# A nanobody against a DUF3293 protein, mutation by mutation

A loop phenylalanine is the most distinctive residue at this site on our target, a DUF3293 domain-containing protein from Betaproteobacteria. The binder is a nanobody of 117 residues. All structures and binding changes here come from computation, and none from laboratory measurement.

Target sequence: MRAQEVFGDLYQETSYRACLGKSYVDFRVSERSRDQSWFFGNRFVTSWAFISGENPKSIRLTERENEARSRMLLRYLKVINMKYLLGLGIPDSDNWPVESGFFVLNISSIEASRIGRKFRQNAILFFRVLKPVELVWLV

Starting nanobody: QWQLVESGGGLVQAGGSLRLSCTASGFALSTFVTGWYRQTAGNEREWVAFITELGYTAYADSVKGRFTISRDNAKNTVYLQMNSLKPEDTAVYYCAAVNPDLRRDSWGQGTPVTVSS

This is the structural model for those sequences.
């Protein structure tokens, strides 16, 4: 059974929340392009990737283990000097936990995929201006 | 080295037109997404328009139909044609360019536009 067949619906049935201080914006896979460059305040954002380090290969870990993995991903983003927003993957149902992650700003698809594979993720989300939100399988 | 320089701002009567220019030196805008932001005193910056490296454009609702963004690759310049100007268009206009493949973004210093009634 391929990961796309087992977990594909989970990604489609999840809201991905970018945290903007006191407010937020939610995205979904295959969502049509919006004028998203404006929602980042005074930043000119032309692409983003949602990347989580949690539950690698979609194997559920404890909350403590996932917090450690999220801190490692954050430290890595800082080391490579990538700008980011805090984010959440919020499943529509209670059958899967909320996952913490990051909206990495103005990143190439190739580099975003490399980071997702480094943290053993099955997929990431990728957005580019004027394109729909894309689910990018890493397996 | 890598610079964006805006020009073409100034004072204009309501209903008038201005054309802003954003010229790059040190890099080619043809591979960048380039856009315009504006900022009024005491307010956050507001996105105005962008043009992709492939030439596709998008505009904020407040300027749609009045403003046109374009690019001249031979002059390494992006333009913002602003028609039917209103006093609420008064702002400092900033140019920005981004290429994620090069891990590069650049901002200009801004050019002020004043629209008097």
């Amino acid at each position: 059974m391929r990961a796309q067949e087992v977990f594909g619906d989970l990604y489609q049935e999840t809201s991905y929340r970018a945290c903007l201080g006191k407010s937020y914006v939610d995205f979904r896979v295959s969502e049509r392009s919006r004028d998203q460059s404006w929602f980042f305040g005074n930043r000119f954002v032309t692409s983003w990737a949602f990347i989580s380090g949690e539950n690698p290969k979609s194997i559920r870990l404890t909350e403590r283990e996932n917090e450690a993995r999220s801190r490692m991903l954050l430290r890595y983003l800082k080391v490579i000097n990538m700008k980011y927003l805090l984010g959440l993957g919020i499943p529509d149902s209670d059958n899967w936990p909320v996952e913490s992650g990051f909206f990495v700003l103005n990143i190439s698809s190739i580099e975003a995929s490399r980071i997702g594979r480094k943290f053993r993720q099955n997929a990431i989300l990728f957005f580019r201006v004027l394109k729909p939100v894309e689910l990018v399988w890493l397996v | 080295q890598w610079q964006l320089v805006e020009s073409g701002g100034g004072l204009v009567q309501a209903g008038g037109s201005l054309r802003l220019s954003c010229t790059a030196s040190g890099f080619a805008l043809s591979t960048f997404v380039t856009g315009w932001y504006r900022q009024t005193a005491g307010n956050e910056r507001e996105w105005v328009a962008f043009i992709t490296e492939l030439g596709y454009t998008a505009y904020a609702d407040s300027v749609k139909g009045r403003f046109t963004i374009s690019r001249d690759n031979a002059k390494n310049t992006v333009y913002l044609q602003m028609n039917s100007l209103k006093p609420e268009d008064t702002a400092v206009y900033y140019c920005a360019a981004v290429n994620p493949d090069l891990r590069r973004d650049s901002w200009g210093q801004g050019t002020p536009v004043t629209v008097s009634s």

Numbering runs sequentially along each chain, without an antibody scheme. The target's phenylalanine is F44, and it meets residues from the nanobody's framework and all three binding loops, CDR1 to CDR3.

## 1. R103N

The predicted consequence of R103N is greatly weakened binding. In CDR3, the arginine forms a salt bridge with target E111, hydrogen-bonds to the backbone of target I80 and lies against target M82. With asparagine, the nanobody cannot be placed reliably. A short, neutral side chain presumably lacks the reach and charge for these jobs, so R103 stays.

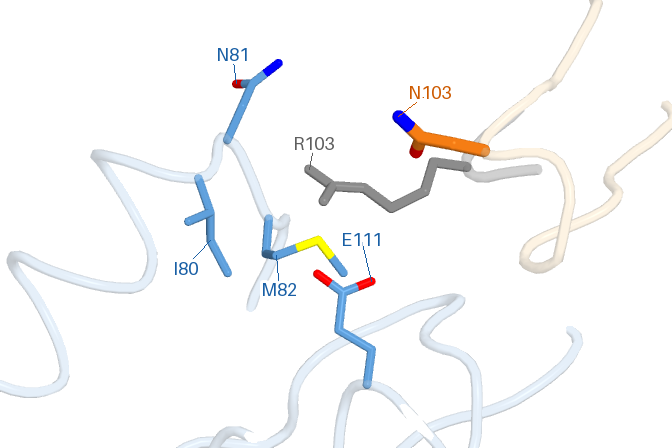
R103N laid onto the earlier design's pose, with the old side chain gray, the new one orange and target I80, N81, M82 and E111 blue. These views use one predicted model apiece and draw its polar contacts as dashes; the text goes by what most predictions agree on, which may be fewer bonds.

## 2. D105E

Next to the best design so far, the D105E variant is predicted to bind far better. The CDR3 aspartate has no lasting target contact, while glutamate just grazes target N106. An extra methylene lets the same charge reach farther, but so faint a contact does not explain so large a gain. D105E is carried forward.

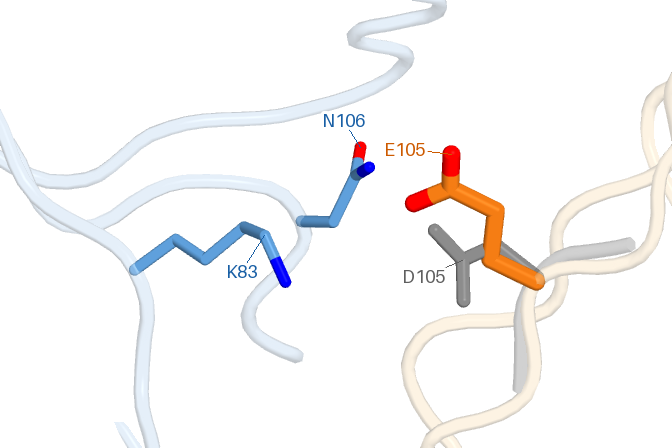
D105E, with target K83 and N106.

## 3. T52P

For the T52P variant, modelled affinity declines sharply. The CDR2 threonine only brushes target V129 and L130, yet with proline the complex becomes uncertain. Proline restricts the backbone and removes its amide hydrogen, which may distort CDR2. We keep T52.

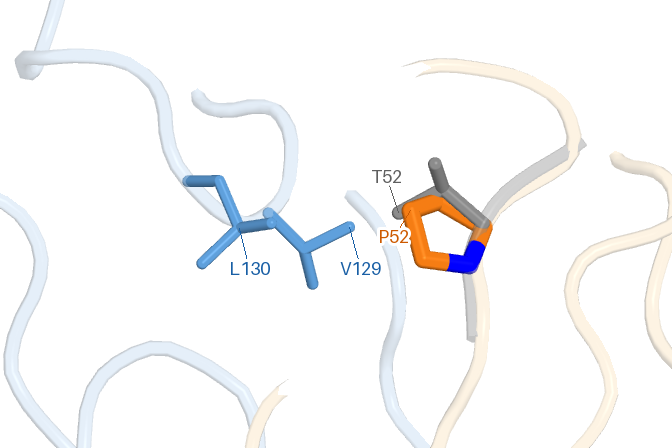
T52P, with target V129 and L130.

## 4. P100A

P100A improves predicted binding. Both residues rest against target N106 and I107, but elsewhere in CDR3, E105 gains a salt bridge with target K83. Alanine may let the loop settle differently in this sequence context. The mutation joins the best design so far.

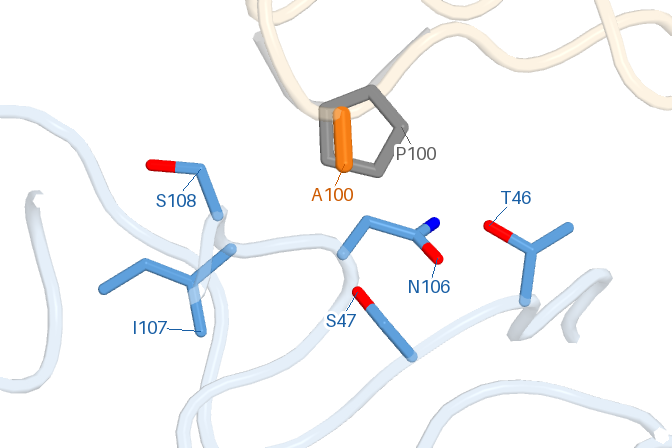
P100A, with target N106, I107 and their neighbours.

## 5. V98M and R103H

With V98M and R103H together, the interface is expected to bind far worse. In CDR3, methionine retains valine's contacts with target F44, T46 and N106. Histidine still meets target M82, but loses arginine's hydrogen bonds to the target backbone at I80 and N81, and a hydrogen bond replaces the salt bridge to target E111.

Binder Y37, F50 and E105 also lose their respective contacts with target N42, F44 and K83. This variant cannot apportion the blame between the mutations, and neither is kept.

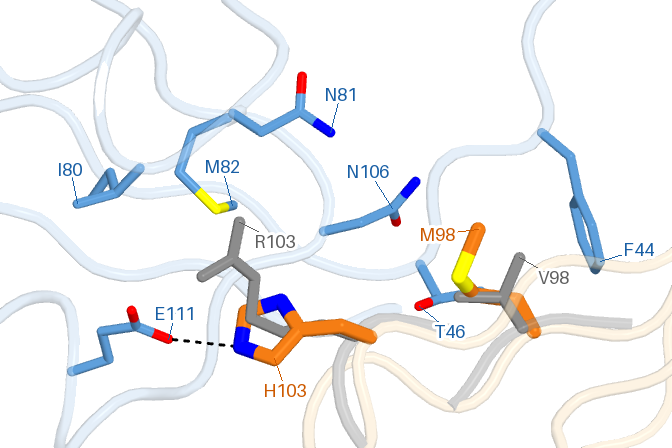
V98M and R103H, with target F44, T46, I80, N81, M82, N106 and E111.

## 6. G35Y

The prediction classes G35Y as strongly affinity-reducing. The CDR1 glycine makes marginal contact with target F44, and the tyrosine variant yields no dependable bound structure. Having no side chain, glycine probably leaves room that the target's ring needs. G35 remains.

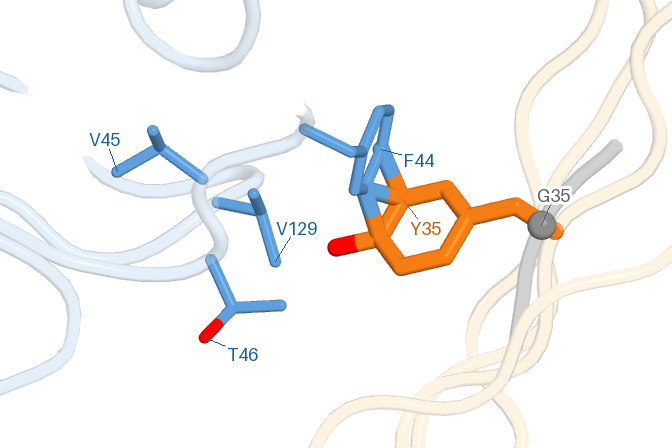
G35Y, with target F44, V45, T46 and V129.

## 7. L54E and Y56E

The computed consequence of L54E with Y56E is stronger binding. In CDR2, position 54 makes no consistent target contact before or after, and glutamate at 56 leans on target L130 as tyrosine does. Added negative charge may suit a region containing target R128 and K131, although no new salt bridge appears. Both mutations are carried forward, with their separate contributions unknown.

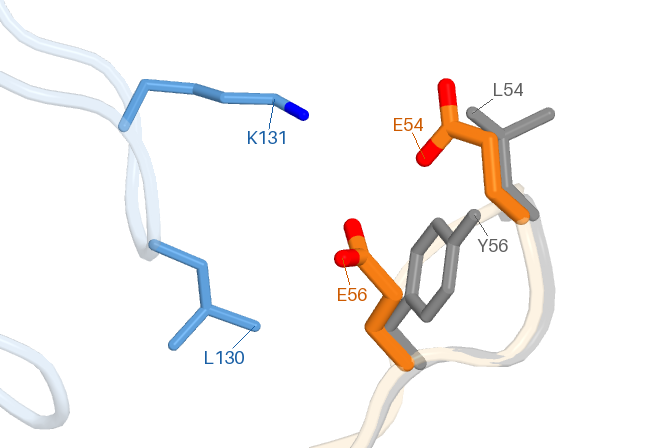
L54E and Y56E, with target L130 and K131.

## 8. V98M

Compared with the best design so far, the V98M variant is predicted to bind worse. Position 98 still touches target F44, T46 and N106, but target N42 now meets binder E44 in place of binder Y37. The longer side chain may shift how the framework sits. We retain valine.

The loss is smaller than in variant 5, suggesting that R103H adds harm there, though the backgrounds differ.

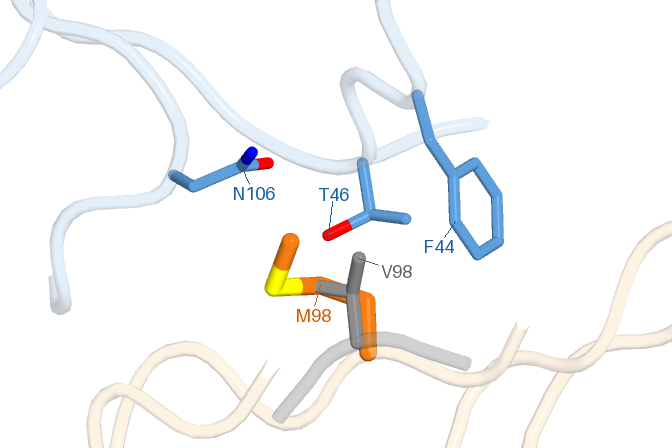
V98M, with target F44, T46 and N106.

## 9. F50M

For the F50M variant, computed affinity holds about steady. Either side chain at this CDR2 position lies against target F44, V129 and L130. Hydrophobic bulk seems to matter more here than an aromatic ring. With no clear gain, F50 stays.

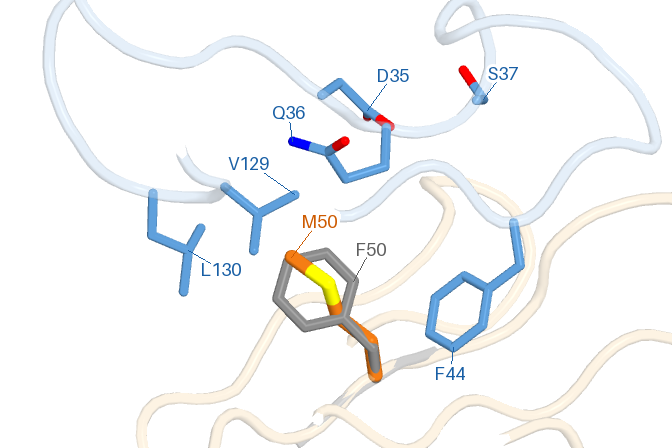
F50M, with target F44, V129, L130 and nearby residues.

## 10. G35S

G35S weakens predicted binding. Serine makes fuller contact with target F44 than glycine does, but binder F50 and W107 both lose theirs. Taken with G35Y, this suggests that even a small side chain disturbs the seating of the target's ring. Glycine is kept.

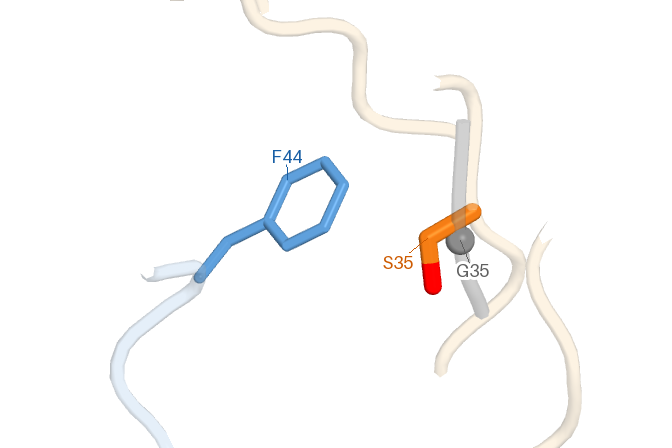
G35S, with target F44.

## 11. A96M

For the A96M variant, the modelled interface binds worse. This CDR3 position still touches target F44, but binder W107 loses that residue and binder Y37 loses target N42. Binder E105 gains a hydrogen bond to target N106, while binder D61 comes close to target D35, another negative charge. The added bulk probably nudges the nanobody out of position, and we keep alanine.

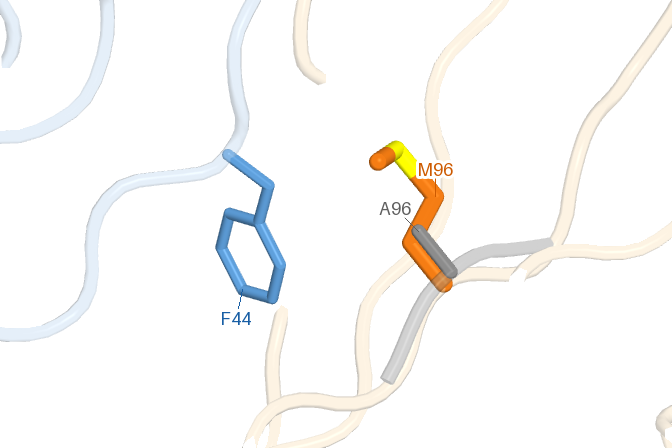
A96M, with target F44.

## 12. D101N

D101N is classed as roughly neutral for predicted affinity. Aspartate and asparagine both only skim target S108, so the charge at this CDR3 position appears to contribute little. The mutation is not adopted.

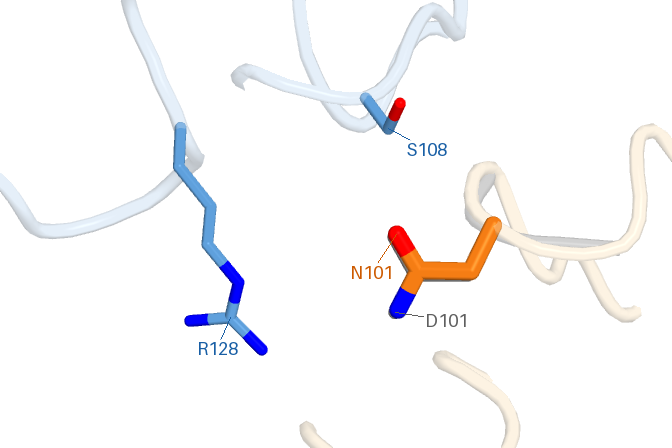
D101N, with target S108 and R128.

## 13. T34W and A96W

The expected consequence of T34W with A96W is much weaker binding. In CDR1, position 34 loses its faint contact with target F44, while tryptophan at 96 meets target F44 and T46. Binder Y37 loses both target N42 and its hydrogen bond to the backbone of target R43, and binder V98 parts from target F44.

Binder W47 and F50 gain contacts with target F39 and W38 respectively, and binder D61 again approaches the like charge of target D35. Crowding at 96 would agree with A96M, but T34W may contribute too. Both are dropped.

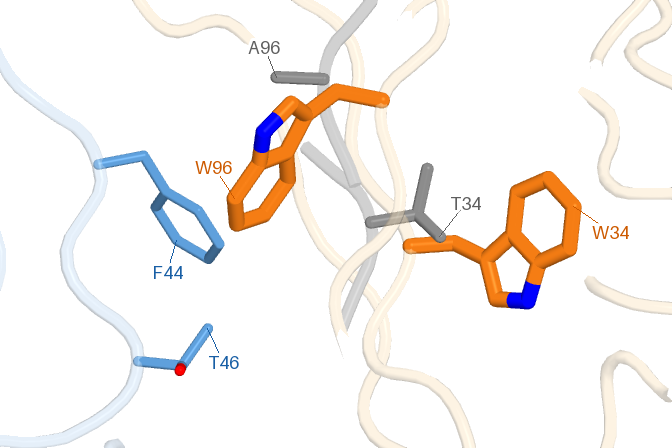
T34W and A96W, with target F44 and T46.

## 14. T34I and A100P

Next to the best design so far, the variant with T34I and A100P is predicted to bind about equally well. Isoleucine grazes target F44 as threonine does, and proline keeps alanine's contacts with target N106 and I107.

Variant 4 would suggest a cost for restoring proline. T34I may offset it, or the advantage of alanine may depend on the rest of the sequence; the contacts do not tell us. Neither mutation is kept.

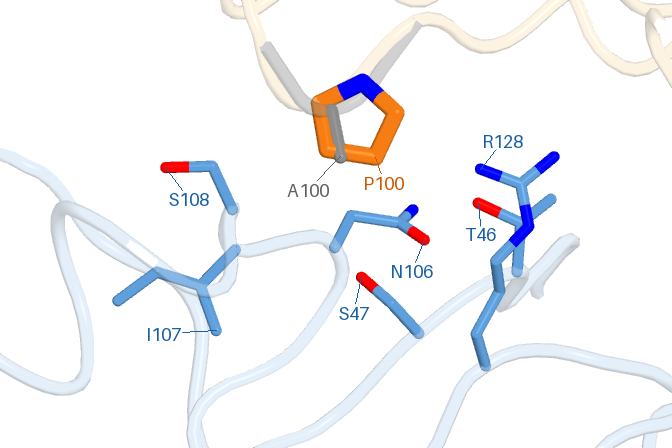
A100P, with target N106, I107 and surrounding residues.

## 15. D101E

For the D101E variant, predicted affinity is essentially unchanged. The longer acid, like aspartate, makes only glancing contact with target S108. Together with D101N, this suggests a position that tolerates conservative changes. D101 stays.

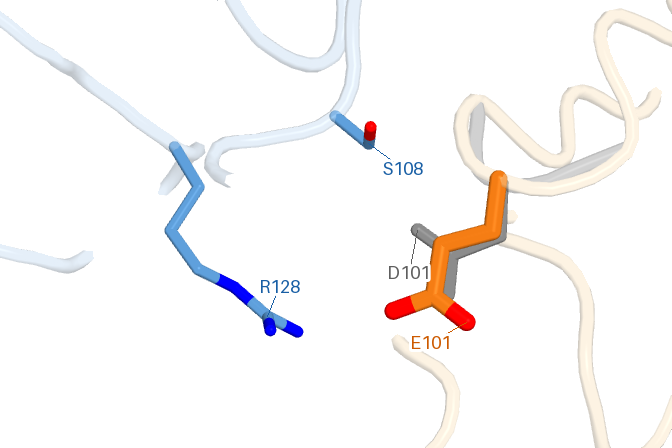
D101E, with target S108 and R128.

## What this target wants from a binder

The best design overall is variant 7, which carries L54E, Y56E, P100A and D105E. It is predicted to bind far better than the starting nanobody, and its interface is modelled with confidence.

Final nanobody: QWQLVESGGGLVQAGGSLRLSCTASGFALSTFVTGWYRQTAGNEREWVAFITEEGETAYADSVKGRFTISRDNAKNTVYLQMNSLKPEDTAVYYCAAVNADLRRESWGQGTPVTVSS

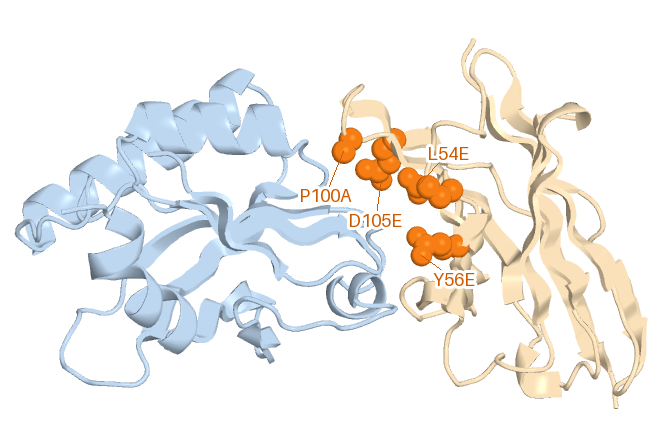
The final complex, with the target pale blue, the binder pale orange and side chains that differ from the start as orange spheres.

The predictions favor a hydrophobic cradle for target F44, built from binder Y37, F50, A96, V98 and W107. It does best with glycine at 35, alanine at 96 and compact valine at 98, while position 50 accepts phenylalanine or methionine. Beside it, binder Y37 hydrogen-bonds to the target backbone, binder R45 meets target N42, and binder W47 meets target D35 and W38, although no variant mutates these framework positions.

Around this core, the predictions favor long, complementary charged side chains: binder R103 for target E111 and the nearby backbone, and binder E105 for target K83. They also favor an acidic CDR2, where E53 pairs with target R128 and glutamates at 54 and 56 help when introduced together. Alanine at binder position 100 helps in at least one context, and position 101 allows some freedom.

The changes to avoid, by these predictions, are added bulk at binder positions 35, 96 and 98, proline at 52, and a shorter, neutral residue at 103.